Mutating a nanobody against a Campylobacteraceae transposase domain

The surface this nanobody covered was mostly helical, with an adjoining loop, and it mixed hydrophobic side chains with charged ones. It belonged to a Campylobacteraceae protein containing an IS111A/IS1328/IS1533 transposase N-terminal domain. None of these binders was made or assayed, and all structures and binding effects are computed predictions.

Target sequence: MDEILLKNSIILKKSQSVNLNELFKTRSYSCMLGVDLSSKNVIVFYRDAKSRFISKDALRLEEMSKVVIKQSGRVVKEKLFFYNSEICSKALNLLKQSGWKCFFVM

Starting nanobody (VHH), 112 residues: EVQLVESGGGLVQAGGSLRLSCVASGIDVSKDVMAWYRQPPGNERDWVATIVKTLIIYADSVKGRFTVSRDNAKNTLYLQMNSLEPEDTATYYCWDVNEDIWGQGTLVTVSS

Structure prediction before any mutation:
């Protein structure tokens, strides 16, 4: 996760991994809460999966983020999503409309 | 097999109230992440509320008017809708996020 953030010019002063498996049964997602250099709370998701990301995946990502943000008690200002698969344009648009910044990674 | 069945929809005048039910089988609503969504006619699905354990999160558009609850003995999720407005007209769905299973939906029509 740290290398991917740096490649995209994202620096977190503080960060912590979030265990998604307690509530969500997922092997594909990693999640981190952090604070950027402007002292904004940031949530980061990385999906490591080869299947095409489609609209139902976007809905699931939104639900995971809502739960994590609420449990954290933080006012999150930035939502970042990193993926290494093909992505459906409808799914990408849904995320962008919901305030996500999305990054394809090799 | 996991199944979710919504009921309680109907026609109601603005300012009125309805209670929707989502009866589940094959899962335990007290343990799974459950959500209510709605789809206005001709539009995309909108998030309404999410419940997991004791945590409940509402969309801003329904906060203070809608209440999610559940009856664990009946394995049922409820959506109490008060102060209904024509903008609340939609088909309402419950969703088990863990299992990725949706109900068939129940239509709510709010007339002015």
């Amino acid at each position: 996760m740290d290398e991917i953030l740096l490649k995209n010019s994202i620096i977190l002063k503080k960060s912590q991994s979030v265990n998604l498996n307690e509530l969500f049964k997922t092997r594909s997602y990693s999640c981190m809460l952090g604070v950027d250099l402007s002292s904004k709370n940031v949530i980061v998701f990385y999906r490591d999966a080869k299947s095409r990301f489609i609209s139902k995946d976007a809905l699931r990502l939104e639900e995971m983020s809502k739960v994590v943000i609420k449990q954290s008690g933080r006012v999150v200002k930035e939502k970042l999503f990193f993926y290494n698969s093909e992505i459906c344009s409808k799914a990408l648009n849904l995320l962008k409309q919901s305030g996500w910044k999305c990054f394809f990674v090799m | 097999e996991v199944q979710l069945v919504e009921s309680g929809g109907g026609l109601v005048q603005a300012g009125g109230s309805l209670r929707l039910s989502c009866v589940a089988s094959g899962i335990d609503v007290s343990k799974d992440v459950m959500a209510w969504y709605r789809q206005p006619p001709g539009n995309e699905r909108d998030w309404v509320a999410t419940i997991v354990k004791t945590l409940i999160i509402y969309a801003d558009s329904v906060k203070g008017r809608f209440t999610v609850s559940r009856d664990n003995a009946k394995n049922t999720l409820y959506l109490q809708m008060n102060s209904l407005e024509p903008e609340d007209t939609a088909t309402y769905y419950c969703w088990d996020v863990n299992e990725d299973i949706w109900g068939q939906g129940t239509l709510v029509t709010v007339s002015s």

Residues are numbered sequentially along each chain, not by an antibody scheme. On the target, one helical stretch presented Lys56, Leu59, Arg60, Glu63, Met64, Lys66, Val67 and Lys70, while Leu23, Phe24 and Lys25 lay alongside. The binder approached with all three complementarity-determining regions (CDRs) and the framework residues Tyr37, Trp47 and Trp102. Each design added one mutation to the incumbent, the best binder up to that point, which at first was the starting nanobody.

1. With the incumbent as the baseline, p.Asn98Asp lowered the predicted affinity for the target. The binder's Asn98, in CDR3, had hydrogen-bonded to the backbone of target Leu23, whereas the mutant could not be placed reliably. Aspartate keeps asparagine's shape but adds a charge and cannot donate a side-chain hydrogen bond, so the missing donor may have mattered.

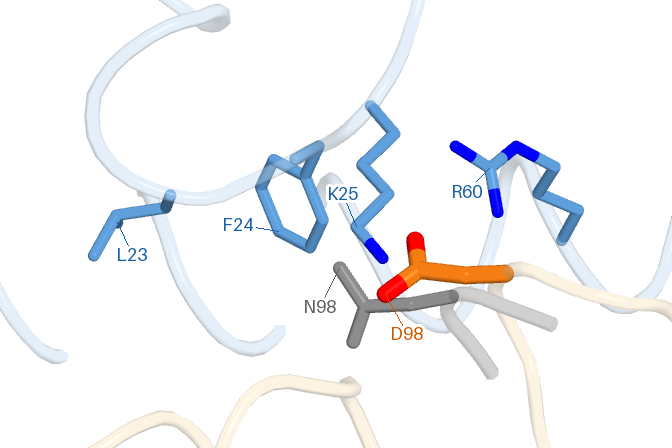
The p.Asn98Asp site with target Leu23, Phe24, Lys25 and Arg60, showing the old side chain in gray, the new one in orange and target residues in blue. Each close-up shows one of several predicted models, with close polar atoms joined by dashes; the discussion ignores those that don't recur across predictions.

2. Computed against the incumbent, p.Trp95Tyr came out negative for binding. Trp95 of CDR3 had rested against target Leu59 and Glu63, and the tyrosine design gave no dependable complex. Tyrosine is also aromatic, but its smaller ring probably covered this stretch of helix less well than the broad indole.

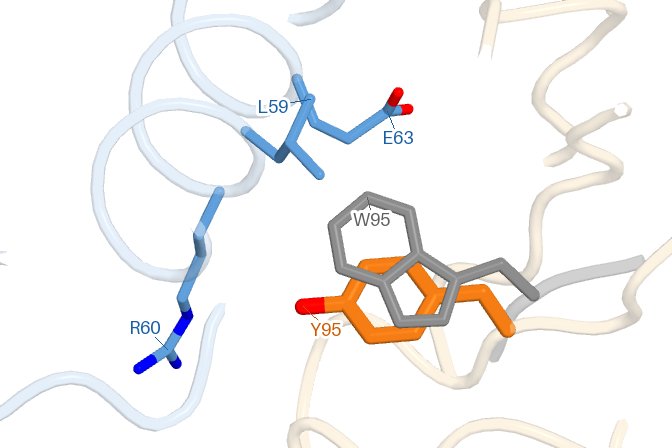
The p.Trp95Tyr site with target Leu59, Arg60 and Glu63.

3. Modeling suggested that, upon p.Thr50His, the binder lost much of its affinity. The hydroxyl of Thr50, in CDR2, had formed a hydrogen bond with target Glu63. Histidine can also bond to a carboxylate, but its ring is bulkier and may not have fitted, although the mutant's position was too uncertain to confirm this.

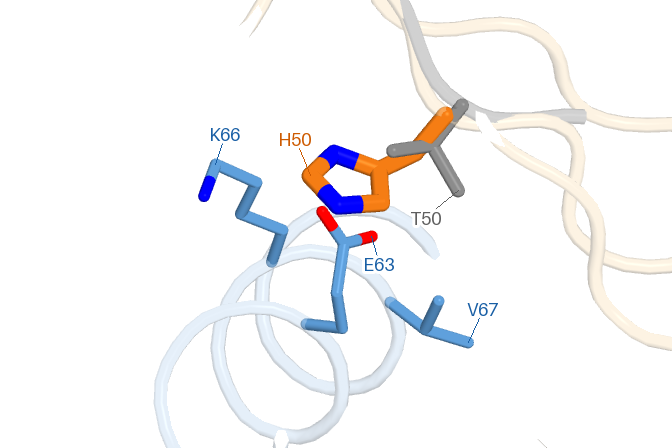
The p.Thr50His variant overlaid on the earlier pose, with target Glu63, Lys66 and Val67.

4. When it came to p.Asn98Tyr, predicted binding got far worse. A long aromatic side chain replaced the small CDR3 amide that had bonded to the target's Leu23 backbone, and no convincing binding mode emerged. Together with the aspartate result, this suggested that both size and hydrogen-bonding pattern mattered here.

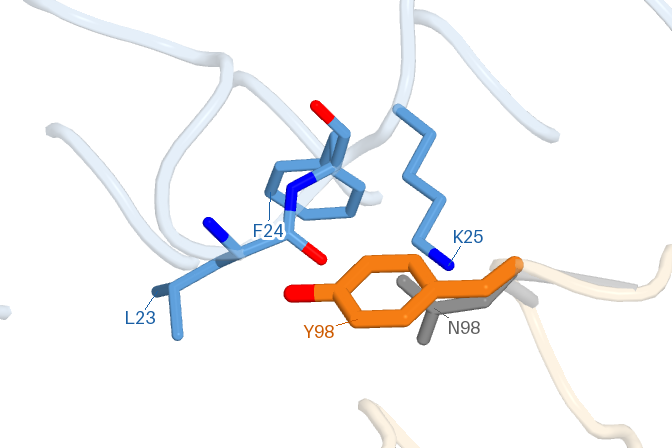
The p.Asn98Tyr variant overlaid on the earlier pose, with target Leu23, Phe24 and Lys25.

5. The p.Val97Thr design, assessed against the target, showed a large loss in predicted affinity. Val97 of CDR3 had touched target Phe24 and Glu63, but the mutant's contacts could not be established. Threonine is nearly valine's shape, with a hydroxyl in place of a methyl, so the likely cost was reduced hydrophobic surface beside the phenylalanine ring.

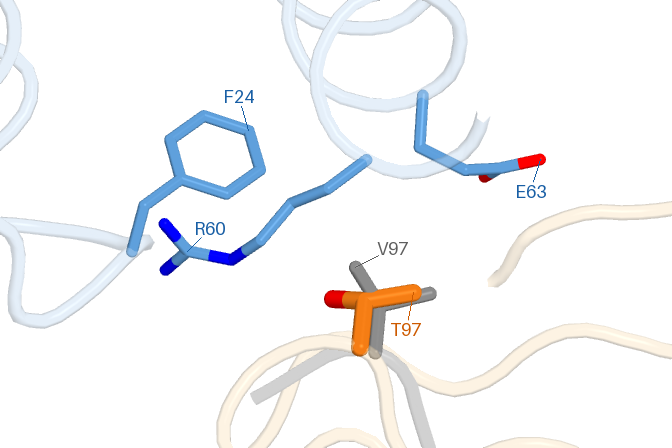
The p.Val97Thr site with target Phe24, Arg60 and Glu63.

6. For p.Glu99Ser, the predicted binding verdict was strongly favorable, and this design became the incumbent. Neither glutamate nor serine at this CDR3 position touched the target consistently. The neighboring Asn98, however, gained contact with target Phe24 and Lys25 and a hydrogen bond to the Lys25 backbone. The effect therefore seemed indirect, with the smaller, neutral residue perhaps letting CDR3 settle closer to the target loop.

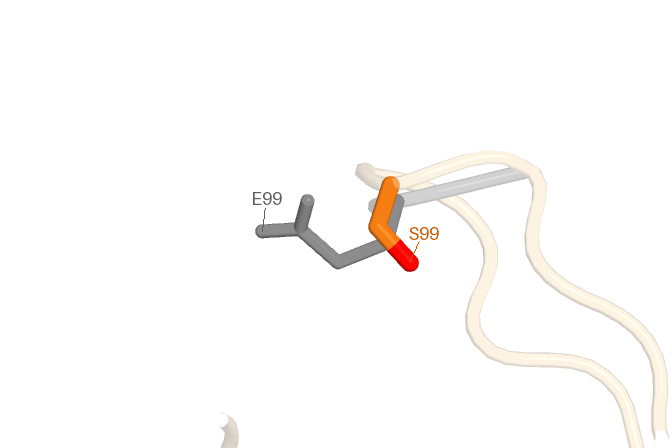
The p.Glu99Ser site, with no target residue near enough to be drawn.

7. Taking the Ser99 incumbent as the baseline, p.Ile57Thr sharply lowered the predicted affinity. In that incumbent, Ile57 of CDR2 lay against target Lys66, Val67 and Lys70, while the threonine design found no well-defined placement. Lysines have long hydrocarbon stems, so this patch was greasier than its charges implied, and a short, polar residue probably covered it poorly.

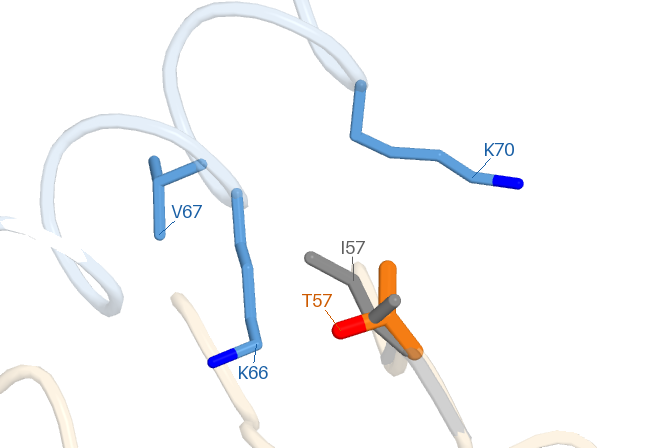
The p.Ile57Thr variant overlaid on the earlier pose, with target Lys66, Val67 and Lys70.

8. Computed on the Ser99 background, p.Asn98Tyr was strongly negative for binding relative to the incumbent. Asn98 had by then been bonding to the backbones of target Leu23 and Lys25 and touching Phe24 and Lys25. Tyrosine again left the complex unresolved, so the change next door had apparently not made room for a ring.

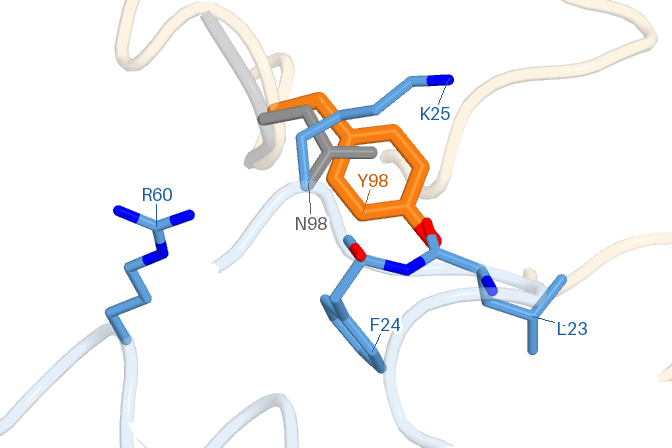
The p.Asn98Tyr variant overlaid on the earlier pose, with target Leu23, Phe24, Lys25 and Arg60.

9. The models indicated that, with p.Ile57Val, the binder lost a great deal of affinity. Valine kept the contact with target Lys70 but no longer reached Lys66 or Val67, and the binder's Asn98 also lost touch with Phe24. Because valine is hydrophobic yet a carbon shorter, this result and the threonine one both pointed to isoleucine's reach as important.

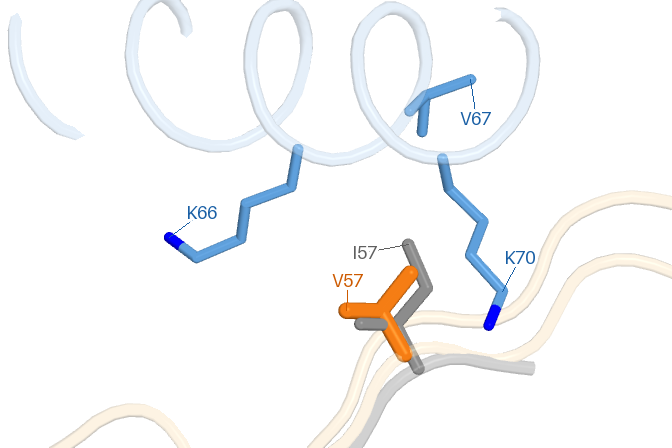
The p.Ile57Val site with target Lys66, Val67 and Lys70.

10. As for p.Val97Trp, predicted binding got far better, and the mutation joined Ser99 in a new incumbent. Where valine had met target Phe24 and Glu63, tryptophan lay against Phe24, Arg60 and Met64. Its side chain hydrogen-bonded to the Arg60 backbone, its own backbone bonded to Arg60, and the binder's Trp95 picked up Arg60 too. In exchange, the binder's Val33 lost contact with Leu23, and Asn98 gave up Phe24 and its bond to Leu23. The indole, a wide nonpolar surface with a built-in donor, apparently more than repaid those losses.

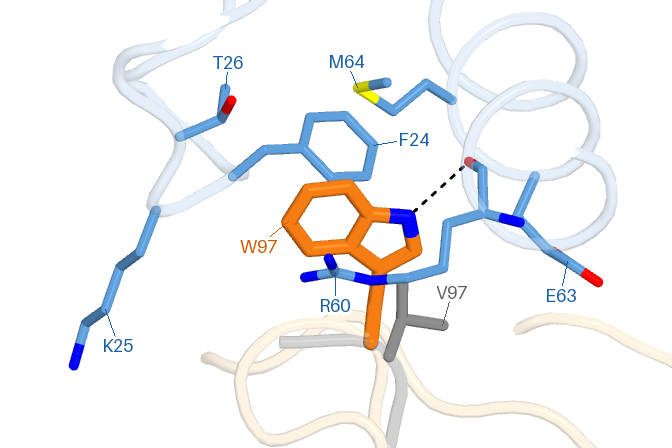
The p.Val97Trp site with target Phe24, Lys25, Thr26, Arg60, Glu63 and Met64.

11. Variant p.Asn98Arg, set against the Trp97 incumbent, gave a large loss in computed affinity. Asn98 had still been touching target Lys25 and bonding to its backbone, but the arginine design could not be positioned with any certainty. A positive charge near Lys25 and Arg60 may have been unwelcome, though the explanation that also fitted aspartate and tyrosine was a need for a compact, neutral amide.

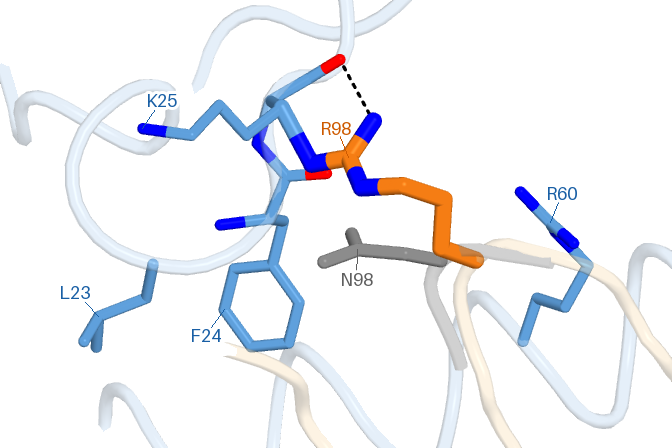
The p.Asn98Arg site with target Leu23, Phe24, Lys25 and Arg60.

12. Looking at p.Val52Trp, the predicted verdict on binding was strongly unfavorable. Val52 of CDR2 had nestled against target Leu23 and Val67, and no trustworthy arrangement was found for its replacement. The enlargement that had helped at position 97 probably crowded a spot that valine already filled.

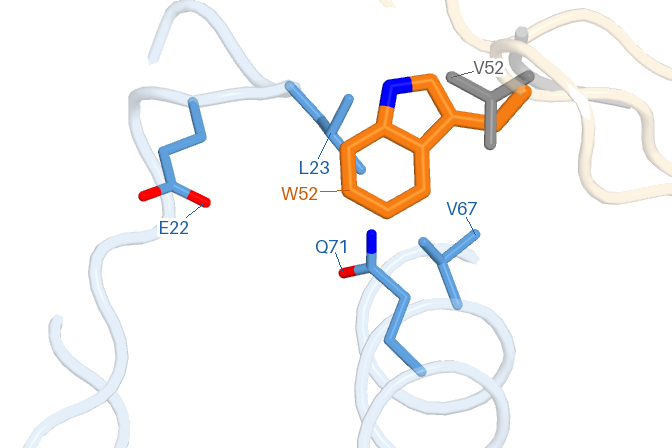
The p.Val52Trp variant overlaid on the earlier pose, with target Glu22, Leu23, Val67 and Gln71.

13. Relative to the incumbent, p.Trp97Leu greatly lowered the predicted affinity. Tryptophan had spanned target Phe24, Arg60 and Met64, whereas the leucine design's contacts remained undetermined. Leucine lacks both the flat ring and its hydrogen-bond donor, so hydrophobicity alone seemed insufficient to match tryptophan.

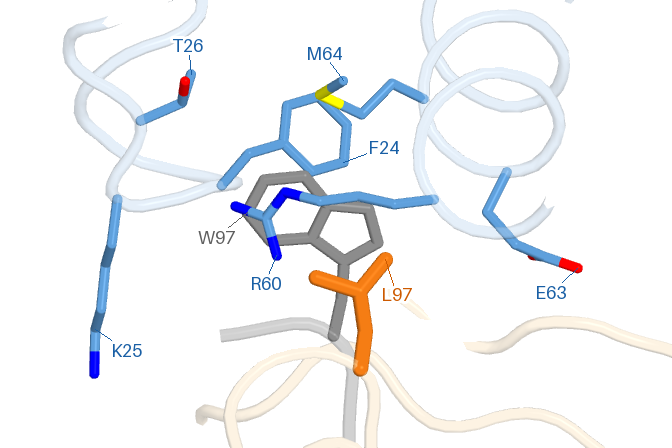
The p.Trp97Leu site with target Phe24, Lys25, Thr26, Arg60, Glu63 and Met64.

14. In the computed comparison, p.Lys53Arg was roughly flat for binding, and the incumbent stayed. Lys53 of CDR2 had formed a salt bridge with target Glu22 in the starting nanobody, but by this stage it simply leaned on Leu23. Arginine did the same, suggesting that either long, basic side chain could serve.

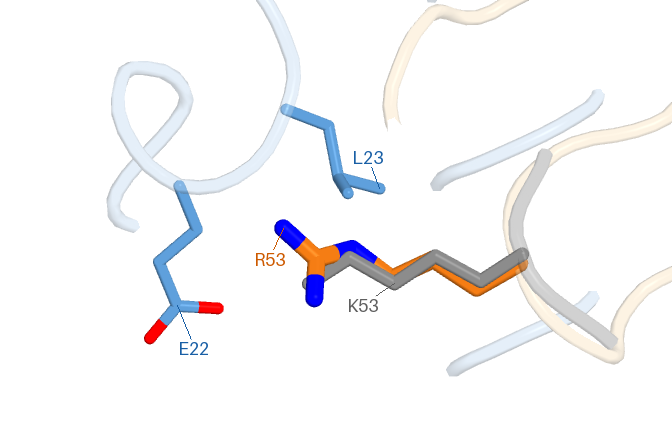
The p.Lys53Arg site with target Glu22 and Leu23.

15. Modeling suggested that p.Trp95Arg cost the binder much of its affinity. Tryptophan had covered target Leu59, Arg60 and Glu63. Arginine formed a salt bridge with Glu63 but brought its positive charge close to Arg60. Elsewhere on the binder, Tyr37 lost contact with Leu59, while Val33 regained Leu23 and Trp97 reached Glu63. As with tyrosine, removing the indole probably left the helix less well covered, and here repulsion may have added to the cost.

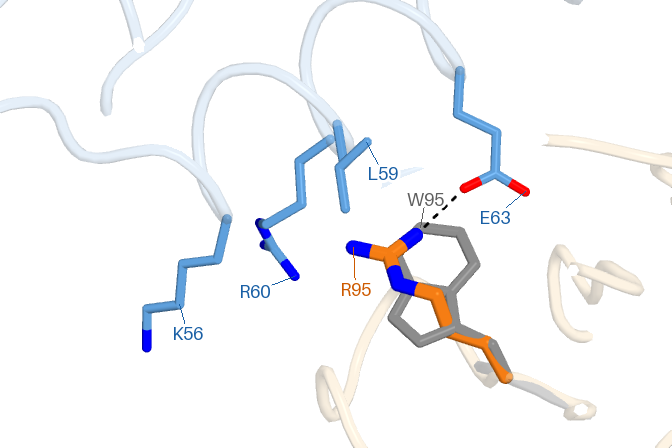
The p.Trp95Arg site with target Lys56, Leu59, Arg60 and Glu63.

16. When it came to p.Trp97Asp, expected binding became much worse. The indole that had lain against target Phe24, Arg60 and Met64 was gone, and the mutant had no reliable binding mode. Aspartate could in principle pair with Arg60, but a small, charged group probably suited Phe24 and Met64 poorly, and Glu63 was also nearby.

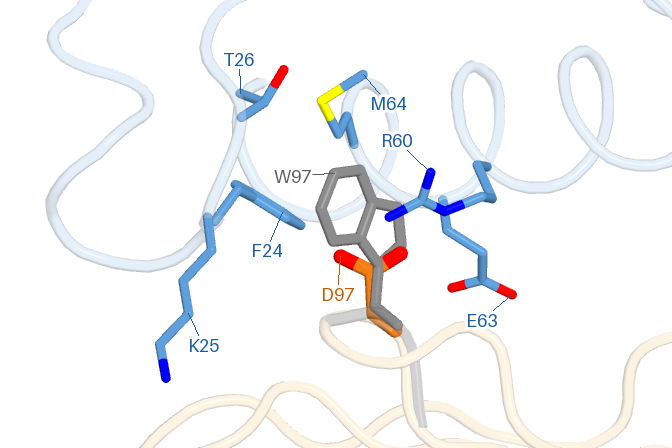
The p.Trp97Asp variant overlaid on the earlier pose, with target Phe24, Lys25, Thr26, Arg60, Glu63 and Met64.

The best design overall came from trial 10 and carried p.Val97Trp and p.Glu99Ser. It was predicted to bind far better than the starting nanobody, and its interface was modeled with confidence.

Final sequence: EVQLVESGGGLVQAGGSLRLSCVASGIDVSKDVMAWYRQPPGNERDWVATIVKTLIIYADSVKGRFTVSRDNAKNTLYLQMNSLEPEDTATYYCWDWNSDIWGQGTLVTVSS

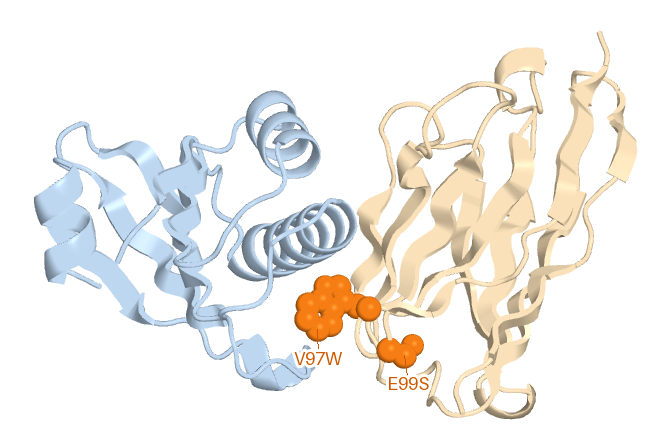
The whole final complex, with the target in pale blue, the binder in pale orange and the side chains that differ from the start as orange spheres.

Against this target, the predictions favored a CDR3 built around two tryptophans: Trp95 over target Leu59, Arg60 and Glu63, and Trp97 across Phe24, Arg60 and Met64. They preferred a compact, neutral Asn98 at the Lys25 backbone, followed by serine rather than glutamate at position 99. In CDR2 they favored a small Thr50 bonding to Glu63, a modest hydrophobic Val52 against Leu23 and Val67, and Ile57 reaching the stems of Lys66 and Lys70. Position 53 accepted lysine or arginine. The binder's Val33, Tyr37, Trp47, Leu55 and Trp102 also lined the interface, and its Asp100 formed a salt bridge with target Lys56, but none of these was varied.

The predictions argued against added bulk at binder positions 50, 52 and 98, against shortening Ile57, against charge at 95, 97 and 98, and against trading either CDR3 tryptophan for something smaller. Charged as this surface was, the models favored close-fitting nonpolar contact and well-placed hydrogen bonds over the introduction of new charges.